# Mutating an antibody Fv against a glutaredoxin-like protein

A loop methionine stands out at this site, offering a long, flexible, nonpolar side chain beside a short hydrophobic stretch of helix. It belongs to the target, a bacterial glutaredoxin-like protein of the TM0996/MTH895 family.

Target sequence: MEIKVLGTGCNNCKKTKAVVADAIKELGLDVAVTEVQDIPSIMAYGVMSTPAIVIDEKVVSTGRVPAKSQVIQMIRQAS

Starting antibody Fv: VH: EVTLKESGPALVKPTQTLTLTCTFSGFSLDDDHVGLGWIRQPPGKALEWLANIAPKAPDAYNPSLKNRLTISKDTSKNQVVLTMTNMDPVDTATYYCARLTLLEGFVWGQGTMVTVSS VL: DIQMTQSPSSLSASVGDRVTITCLASEDVDIFLAWYQQKPGKAPKLLIYAASSLASGVPSRFSGSGSGTDYTLTISSLQPEDFATYYCQQNYDQDATFGGGTKVEIK

Modelled complex:
Amino acid sequence: MEIKVLGTGCNNCKKTKAVVADAIKELGLDVAVTEVQDIPSIMAYGVMSTPAIVIDEKVVSTGRVPAKSQVIQMIRQAS
Amino acid sequence: EVTLKESGPALVKPTQTLTLTCTFSGFSLDDDHVGLGWIRQPPGKALEWLANIAPKAPDAYNPSLKNRLTISKDTSKNQVVLTMTNMDPVDTATYYCARLTLLEGFVWGQGTMVTVSS
Amino acid sequence: DIQMTQSPSSLSASVGDRVTITCLASEDVDIFLAWYQQKPGKAPKLLIYAASSLASGVPSRFSGSGSGTDYTLTISSLQPEDFATYYCQQNYDQDATFGGGTKVEIK
Repeated sequence: MEIKVLGTGCNNCKKTKAVVADAIKELGLDVAVTEVQDIPSIMAYGVMSTPAIVIDEKVVSTGRVPAKSQVIQMIRQAS
Repeated sequence: EVTLKESGPALVKPTQTLTLTCTFSGFSLDDDHVGLGWIRQPPGKALEWLANIAPKAPDAYNPSLKNRLTISKDTSKNQVVLTMTNMDPVDTATYYCARLTLLEGFVWGQGTMVTVSS
Repeated sequence: DIQMTQSPSSLSASVGDRVTITCLASEDVDIFLAWYQQKPGKAPKLLIYAASSLASGVPSRFSGSGSGTDYTLTISSLQPEDFATYYCQQNYDQDATFGGGTKVEIK
């Protein structure tokens, strides 16, 4: 399983990374989270807003900081 | 040159479903970098975003209108279709389609006026 | 959703004046802010994207600045064709909210 956070490093991008890290820890997973911060690479994912969460190359969230429970659900659905 | 043109009925009765088509040229929705959105403007009022379609992300809808809107694309025809159910006189507006990218705002079509009345 | 507050709602100015319009976001929108010009009966035209980048074909007298929550559109020397309504718009979150507009009128 591969998880990415897309965003330029703004406040909501930082919050999203933290929420994703907390969700991984609660699930007891050993998954690294990759940040994608350069605009051309973010655009290649076909998103129109950030922050975004990508799980196994599928965009599962855009344009908001999700709740931890929502991220847990996104991870479980990809498993 | 990017062009967008909205088409659909100028007059709709209350409760009917509005179907608007955006026909575009100068870009492709096969391009992973480009999306398309719909925005409306009631006469004399501010702009209101309705929906976006994106290459690889879920379609996005204005949450106050979410249950009434559907956006879809036909890339073979260079068209995007917006459907809005249960029209009401308050939905009278000029409806625009627009190209968008992550960084750039909207590049707009000419708009089409839709009047909702009995 | 993110509220966009423009000020002033209208202003009167003369040709050659320097005009500034402000846009306040209810939360940090990073640099994902656009400015549009709209003339009566016409579609909005993109002027500025990413807070400060000039759109293609837009005269250099238009400039954008700001970050976070506070953004400004400046017209350095107002021309007759610049009398219009101006809108800011955030595309930071997926709801793409617009400001209420600023009408620039001839004095």

Every structure and binding outcome here is a prediction from a modelled interface, not a measurement. Binder residues carry H: for the heavy chain or L: for the light chain, and target residues have no prefix. Numbering runs sequentially along each chain. Each step modifies the baseline, the best design so far.

## Step 1: H:P58A and H:L102I

H:Pro58 in CDR-H2 grazes Val59, while H:Leu102 in CDR-H3 nestles against Ile42, Met43, Met48 and Ser49. With H:P58A and H:L102I in place, predicted binding falls. The variant has no reliable pose, and the effects of the two mutations cannot be separated. Neither is kept.

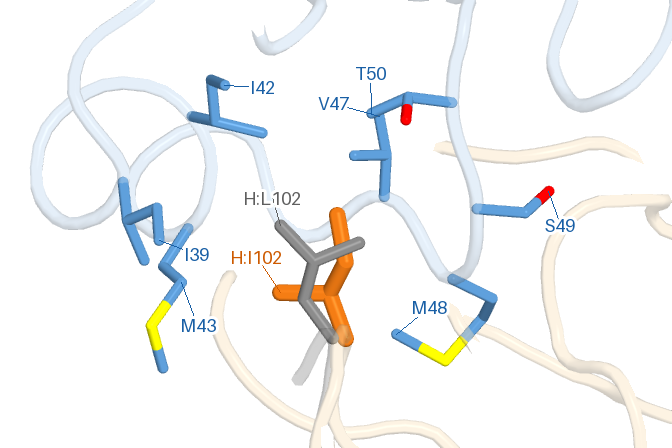
H:L102I near Ile42, Met43, Met48 and Ser49, with the old side chain gray, the new one orange and target residues blue. Here and below, any dashes link polar atoms that lie close in one sampled model; the text goes by what most predictions agree on, which may be fewer bonds.

## Step 2: H:L102Q

This time H:Leu102 changes alone, on its patch spanning Ile42, Met43, Met48 and Ser49. I'd call H:L102Q a predicted loser for binding the target. The model cannot place the variant with confidence. Glutamine's polar amide probably suits this greasy surface poorly, and leucine stays.

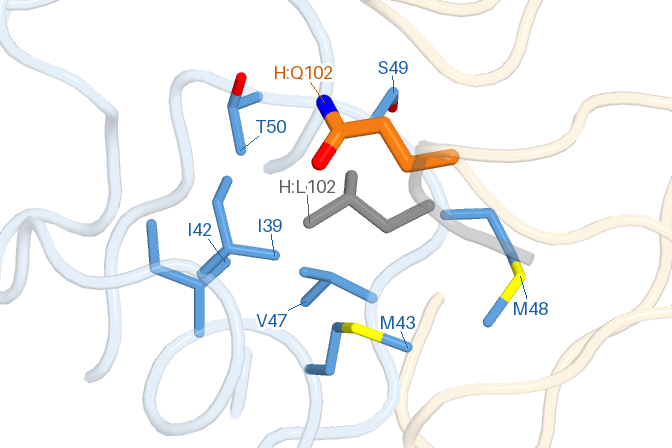
H:L102Q, laid onto the earlier design's pose, beside Ile42, Met43, Met48 and Ser49.

## Step 3: H:D32V

H:Asp32 in CDR-H1 lightly brushes Met43, Ala44 and Gly46. Introduce H:D32V and what you get is an improvement in predicted binding. Valine keeps those faint contacts and just reaches Tyr45 and Met48 as well. The benefit may come from removing a charge that is costly to shield from water beside nonpolar residues. This becomes the baseline.

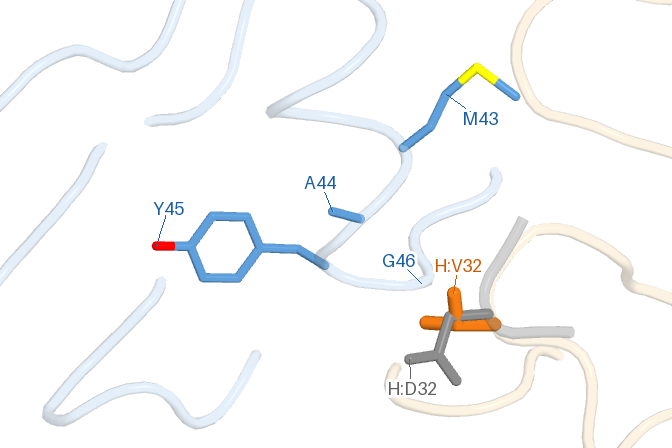
H:D32V beside Met43, Ala44, Tyr45 and Gly46.

## Step 4: H:L36V

H:Leu36 in CDR-H1 makes no lasting contact with the target. With H:L36V in place, computed binding rises. Valine makes none either, but two contacts seen in the starting design return: H:Ala54 on Met48 and H:Leu103 on Ile39. Meanwhile H:Ala57 leaves Val47. The smaller side chain may act indirectly, letting the loops settle differently. H:L36V joins H:D32V in the baseline.

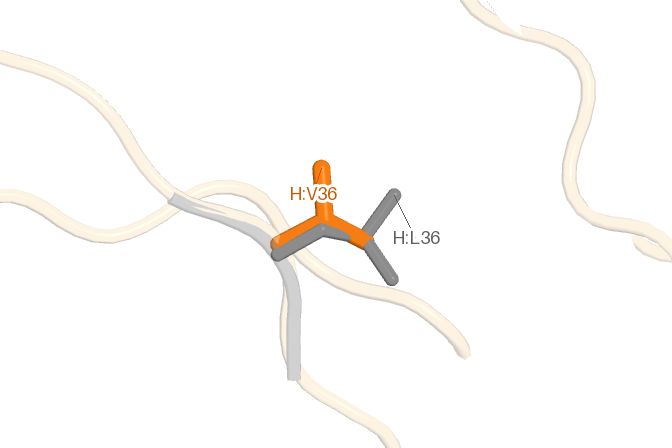
H:L36V, with no target residue close enough to draw.

## Step 5: H:P58A

In this baseline, H:Pro58 rests against Val59 and Val60. I'd call H:P58A a heavy loser for predicted binding. No dependable pose emerges. Proline probably supplies both a nonpolar surface for the valines and a restraint on CDR-H2, and alanine offers less of each. Proline is retained.

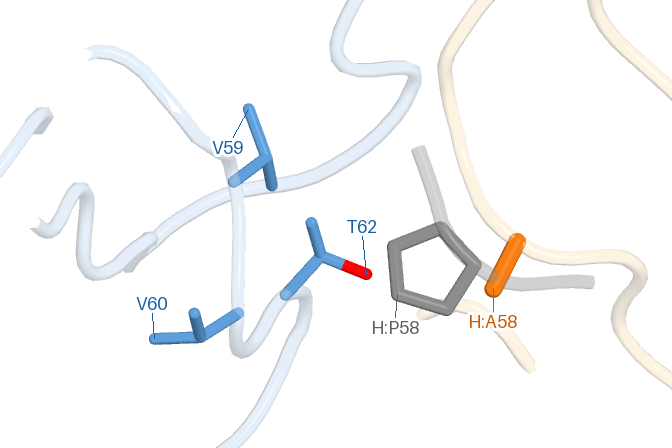
H:P58A near Val59, Val60 and Thr62.

## Step 6: H:G35I

H:Gly35 in CDR-H1 lies just within reach of Met48. Introduce H:G35I and what you get is a steep decline in expected binding. The variant finds no convincing placement, perhaps because a branched side chain crowds Met48 or the neighbouring binder loops. Glycine stays.

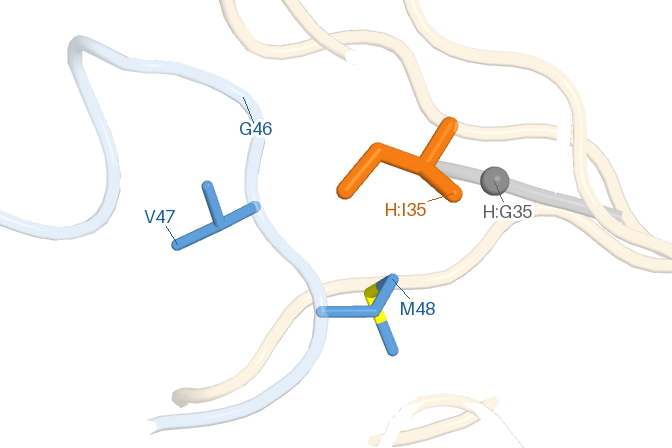
H:G35I beside Gly46, Val47 and Met48.

## Step 7: L:F32N

L:Phe32 in CDR-L1 makes only glancing contact with Thr8. With L:F32N in place, predicted binding falls sharply. The pose becomes uncertain, and so faint an original contact does not explain the loss. The ring may support nearby loops in a way that small, polar asparagine cannot. The mutation is dropped.

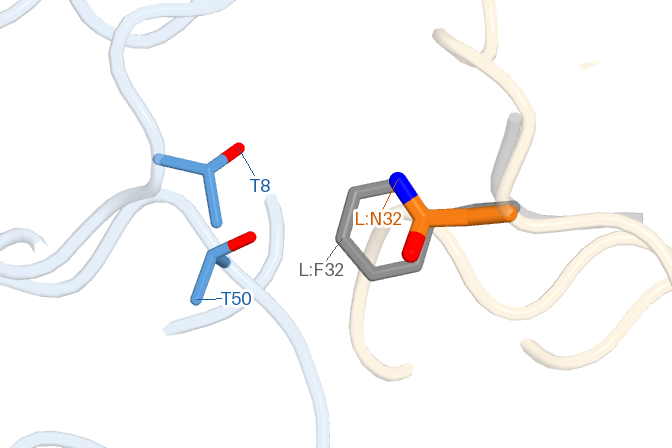
L:F32N, laid onto the earlier design's pose, near Thr8 and Thr50.

## Step 8: H:V34I

H:Val34 in CDR-H1 skims Met48. I'd call H:V34I neutral for predicted binding. Isoleucine touches Met48 just as lightly, which suggests that its extra carbon fits but finds nothing useful to do. The baseline keeps valine.

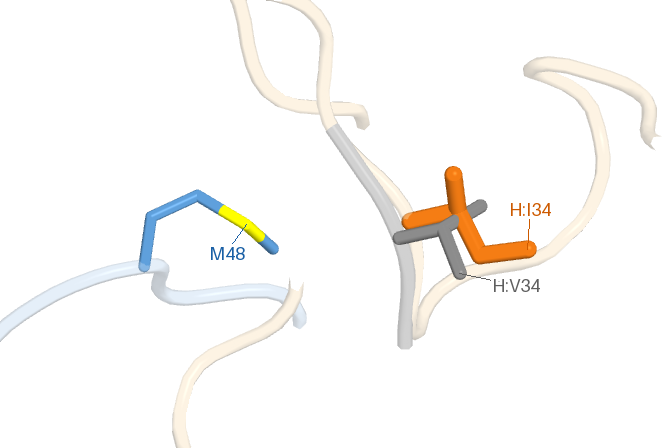
H:V34I beside Met48.

## Step 9: L:Y92R

L:Tyr92 in CDR-L3 lies against Cys10 and Asn12 and hydrogen-bonds to the Asn12 backbone. Introduce L:Y92R and what you get is no real shift in computed binding. Arginine gives up those contacts, but its backbone hydrogen-bonds to that of Thr50. Elsewhere, L:Glu27 gains a hydrogen bond to Asn12 and L:Asp93 settles against Gly63. Gains and losses seem to cancel, and tyrosine stays.

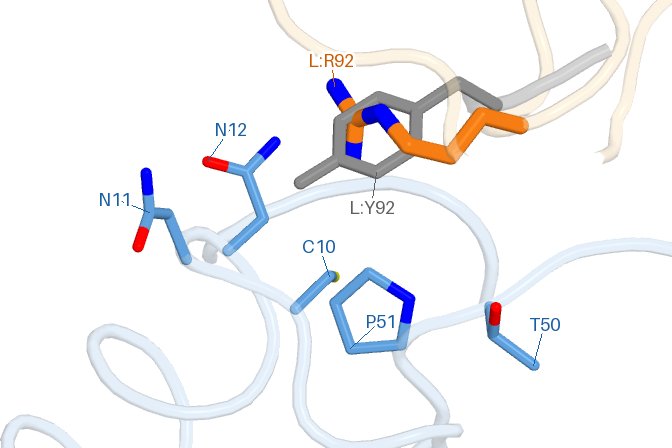
L:Y92R among Cys10, Asn11, Asn12, Thr50 and Pro51.

## Step 10: L:Q94T

L:Gln94 in CDR-L3 leans on Gly63 and Arg64, and its backbone hydrogen-bonds to that of Gly63. With L:Q94T in place, modelled binding falls. Threonine keeps that bond and adds hydrogen bonds to the backbones of Thr62 and Gly63, but loses the packing. The new bonds, which must compete with water, apparently fail to repay the lost reach. The baseline is unchanged.

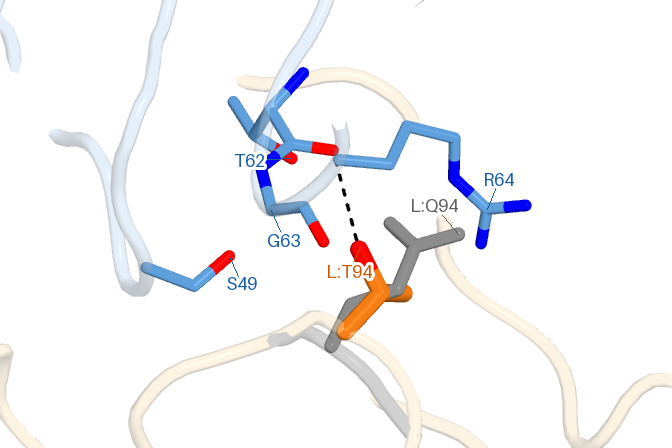
L:Q94T near Ser49, Thr62, Gly63 and Arg64.

## Step 11: H:L100W

H:Leu100 in CDR-H3 presses against Met48. I'd call H:L100W a predicted loser by a wide margin. There is no trustworthy pose to inspect, but tryptophan's rigid double ring is probably too large for the space beside the methionine. Leucine stays.

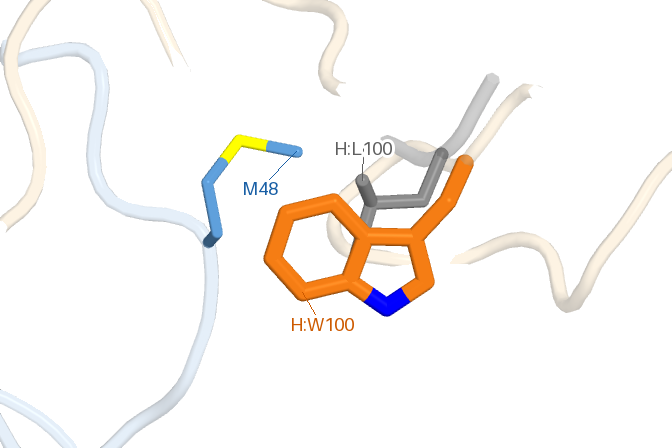
H:L100W beside Met48.

## Step 12: H:T101F

The next residue in CDR-H3, H:Thr101, only brushes Met48. Introduce H:T101F and what you get is a large decline in predicted binding. The complex cannot be modelled confidently. A phenyl ring may overfill this spot, or the loop may depend on threonine's hydroxyl. The mutation is set aside.

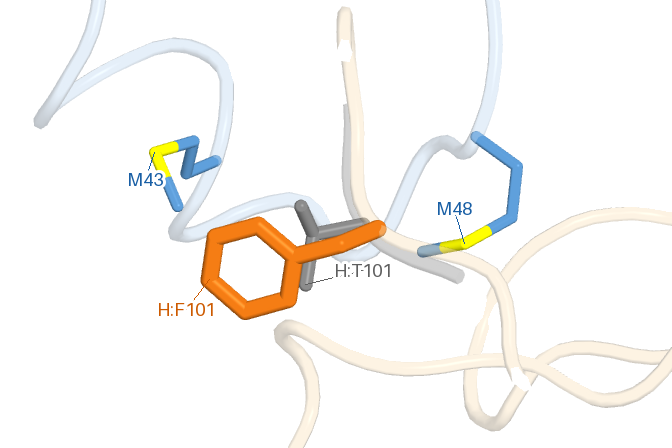
H:T101F near Met43 and Met48.

## Step 13: H:L102P

H:Leu102 still covers Ile42, Met43, Met48 and Ser49. With H:L102P in place, expected binding falls steeply. No firm pose results. Proline lacks leucine's reach and constrains the backbone, so together with the glutamine result this suggests a need for an extended nonpolar side chain. Leucine is kept.

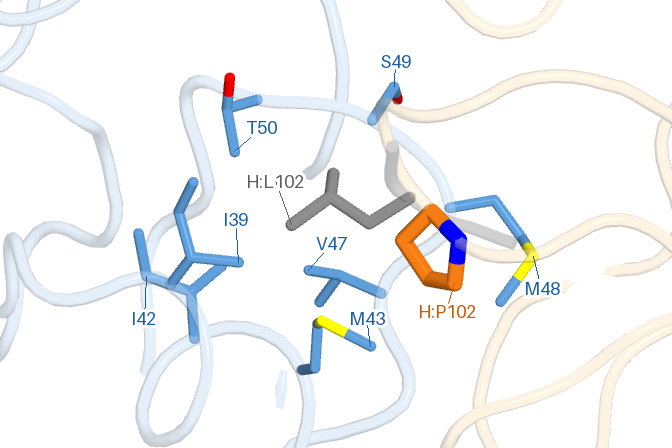
H:L102P beside Ile42, Met43, Met48 and Ser49.

## Step 14: H:L100P

Proline now replaces H:Leu100, which rests on Met48. I'd call H:L100P a severe loser for computed binding. The variant's placement is unresolved. Proline removes a backbone hydrogen-bond donor and may distort the base of CDR-H3, besides shortening the side chain. The baseline stands.

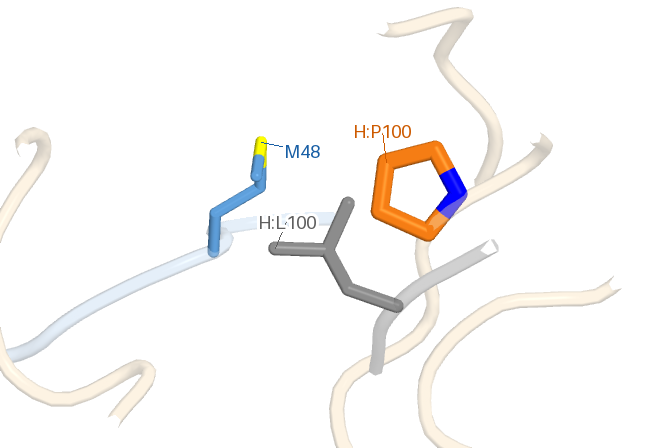
H:L100P beside Met48.

## Step 15: L:Y92H and L:Q94Y

L:Tyr92 contacts Cys10 and Asn12, while L:Gln94 contacts Gly63 and Arg64. Introduce L:Y92H with L:Q94Y and what you get is a decline in predicted binding. Histidine keeps Cys10 but loses both the packing and the hydrogen bond at Asn12, whereas L:Tyr94 preserves glutamine's contacts. The Asn12 loss is a possible cause, though L:Y92R tolerates it when other contacts compensate, and neither mutation is tested alone. Both are dropped.

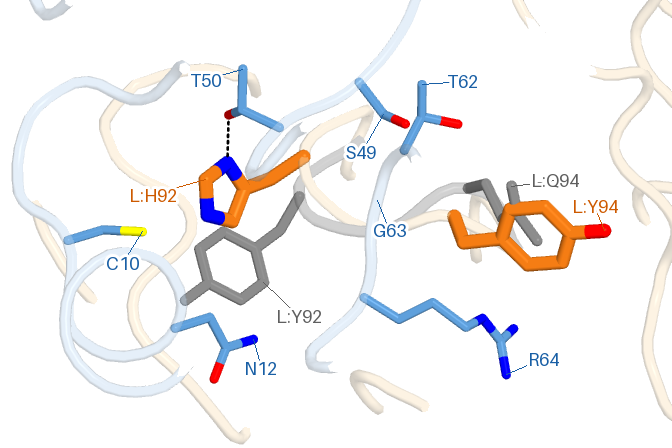
L:Y92H and L:Q94Y near Cys10, Asn12, Gly63 and Arg64.

## Step 16: H:H33R and L:Q94Y

H:His33 in CDR-H1 sits against Met43, and L:Gln94 against Gly63 and Arg64. With H:H33R and L:Q94Y in place, predicted binding rises. Arginine keeps the Met43 contact, plausibly through its nonpolar stem, while L:Tyr94 lies on Met48 instead of Gly63 and Arg64.

Other contacts shift too. H:Val32 now packs against Gly46, H:Ala57 against Met48 and H:Thr101 against Met43, while H:Leu100 loosens from Met48 and L:Tyr92 stops packing on Asn12. Fuller enclosure of the methionines may explain the gain, since aromatic rings pair well with their sulfur-bearing side chains. Neither mutation can take the credit alone, and both enter the baseline.

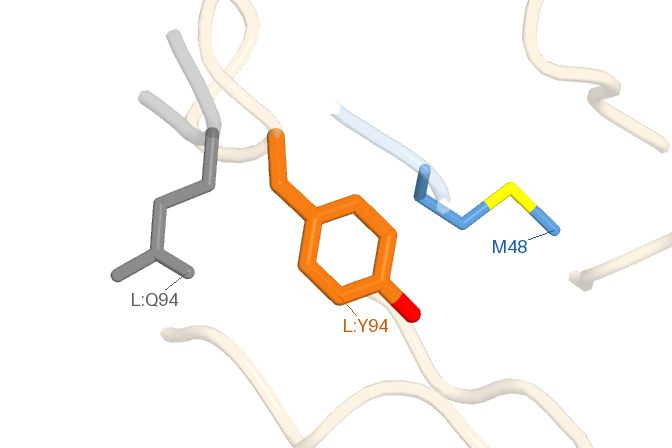
L:Q94Y beside Met48, with the old binder laid onto the new pose.

## Step 17: H:L100I

In the new baseline, H:Leu100 only grazes Met48. I'd call H:L100I a major loser for predicted binding. Isoleucine holds no stable target contact. H:Thr101 also loses Met43, L:Tyr94 loses Met48, and L:Tyr92 loses a hydrogen bond to the Thr50 backbone. Branching nearer the backbone may displace both CDR3 loops. Taken with tryptophan and proline, this suggests that leucine's particular shape matters, and it stays.

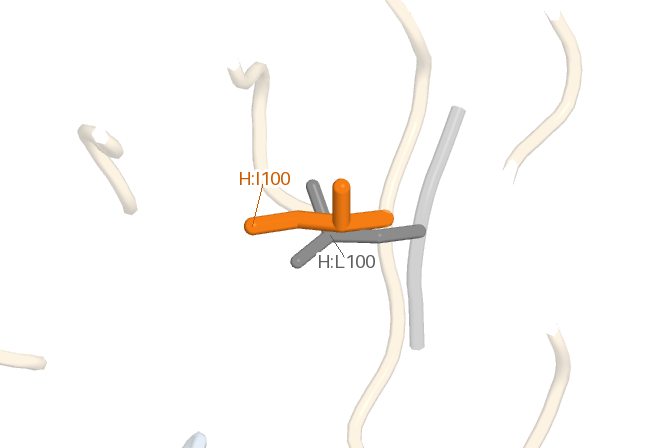
H:L100I, with no target residue near enough to show.

## The design with H:D32V, H:H33R, H:L36V and L:Q94Y

The best design overall comes from step 16. Its predicted binding is far better than that of the starting design, and its interface is modelled with moderate confidence.

Final sequence: VH: EVTLKESGPALVKPTQTLTLTCTFSGFSLDDVRVGVGWIRQPPGKALEWLANIAPKAPDAYNPSLKNRLTISKDTSKNQVVLTMTNMDPVDTATYYCARLTLLEGFVWGQGTMVTVSS VL: DIQMTQSPSSLSASVGDRVTITCLASEDVDIFLAWYQQKPGKAPKLLIYAASSLASGVPSRFSGSGSGTDYTLTISSLQPEDFATYYCQQNYDYDATFGGGTKVEIK

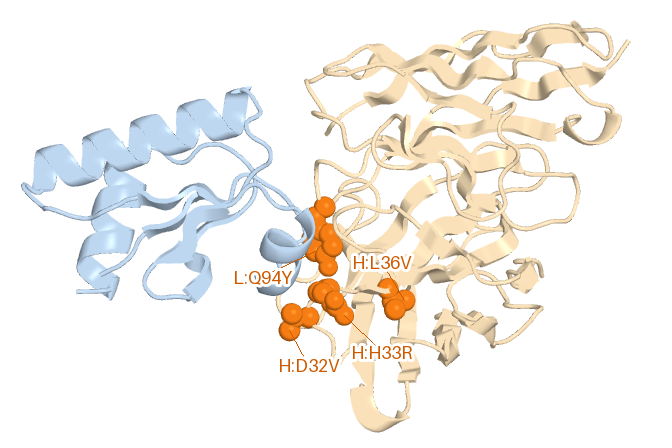
The whole final complex, with the target pale blue, the binder pale orange and the side chains that differ from the start as orange spheres.

## What this target wants

The predictions favor close nonpolar packing around Met48 and Met43. H:Leu102 spans both and also reaches Ile42, Ser49 and Thr50. H:Ala54, H:Ala57 and L:Tyr94 surround Met48, H:Arg33 and H:Thr101 meet Met43, and H:Leu103 covers Ile39. Valine is favored over aspartate at H:32 and over leucine at H:36, away from the contact surface. H:Arg33 and L:Tyr94 are supported only as a pair.

The light chain serves the more polar edge. L:Asp30 hydrogen-bonds to Thr8 and rests on Cys10, L:Phe32 lies against Thr8 and Ile39, and L:Tyr92 hydrogen-bonds to Asn12 and the Thr50 backbone. Arginine at L:92 and isoleucine at H:34 are each tolerated in an earlier baseline, without benefit.

The predictions favor keeping leucine at H:100 and H:102, proline at H:58 and the ring at L:32. They argue against bulk at H:35 or H:101, proline in place of either leucine, glutamine at H:102, and threonine at L:94 despite its extra hydrogen bonds. Avoid treating a faint contact as permission to mutate: several of the largest predicted losses come at residues that hardly reach the target.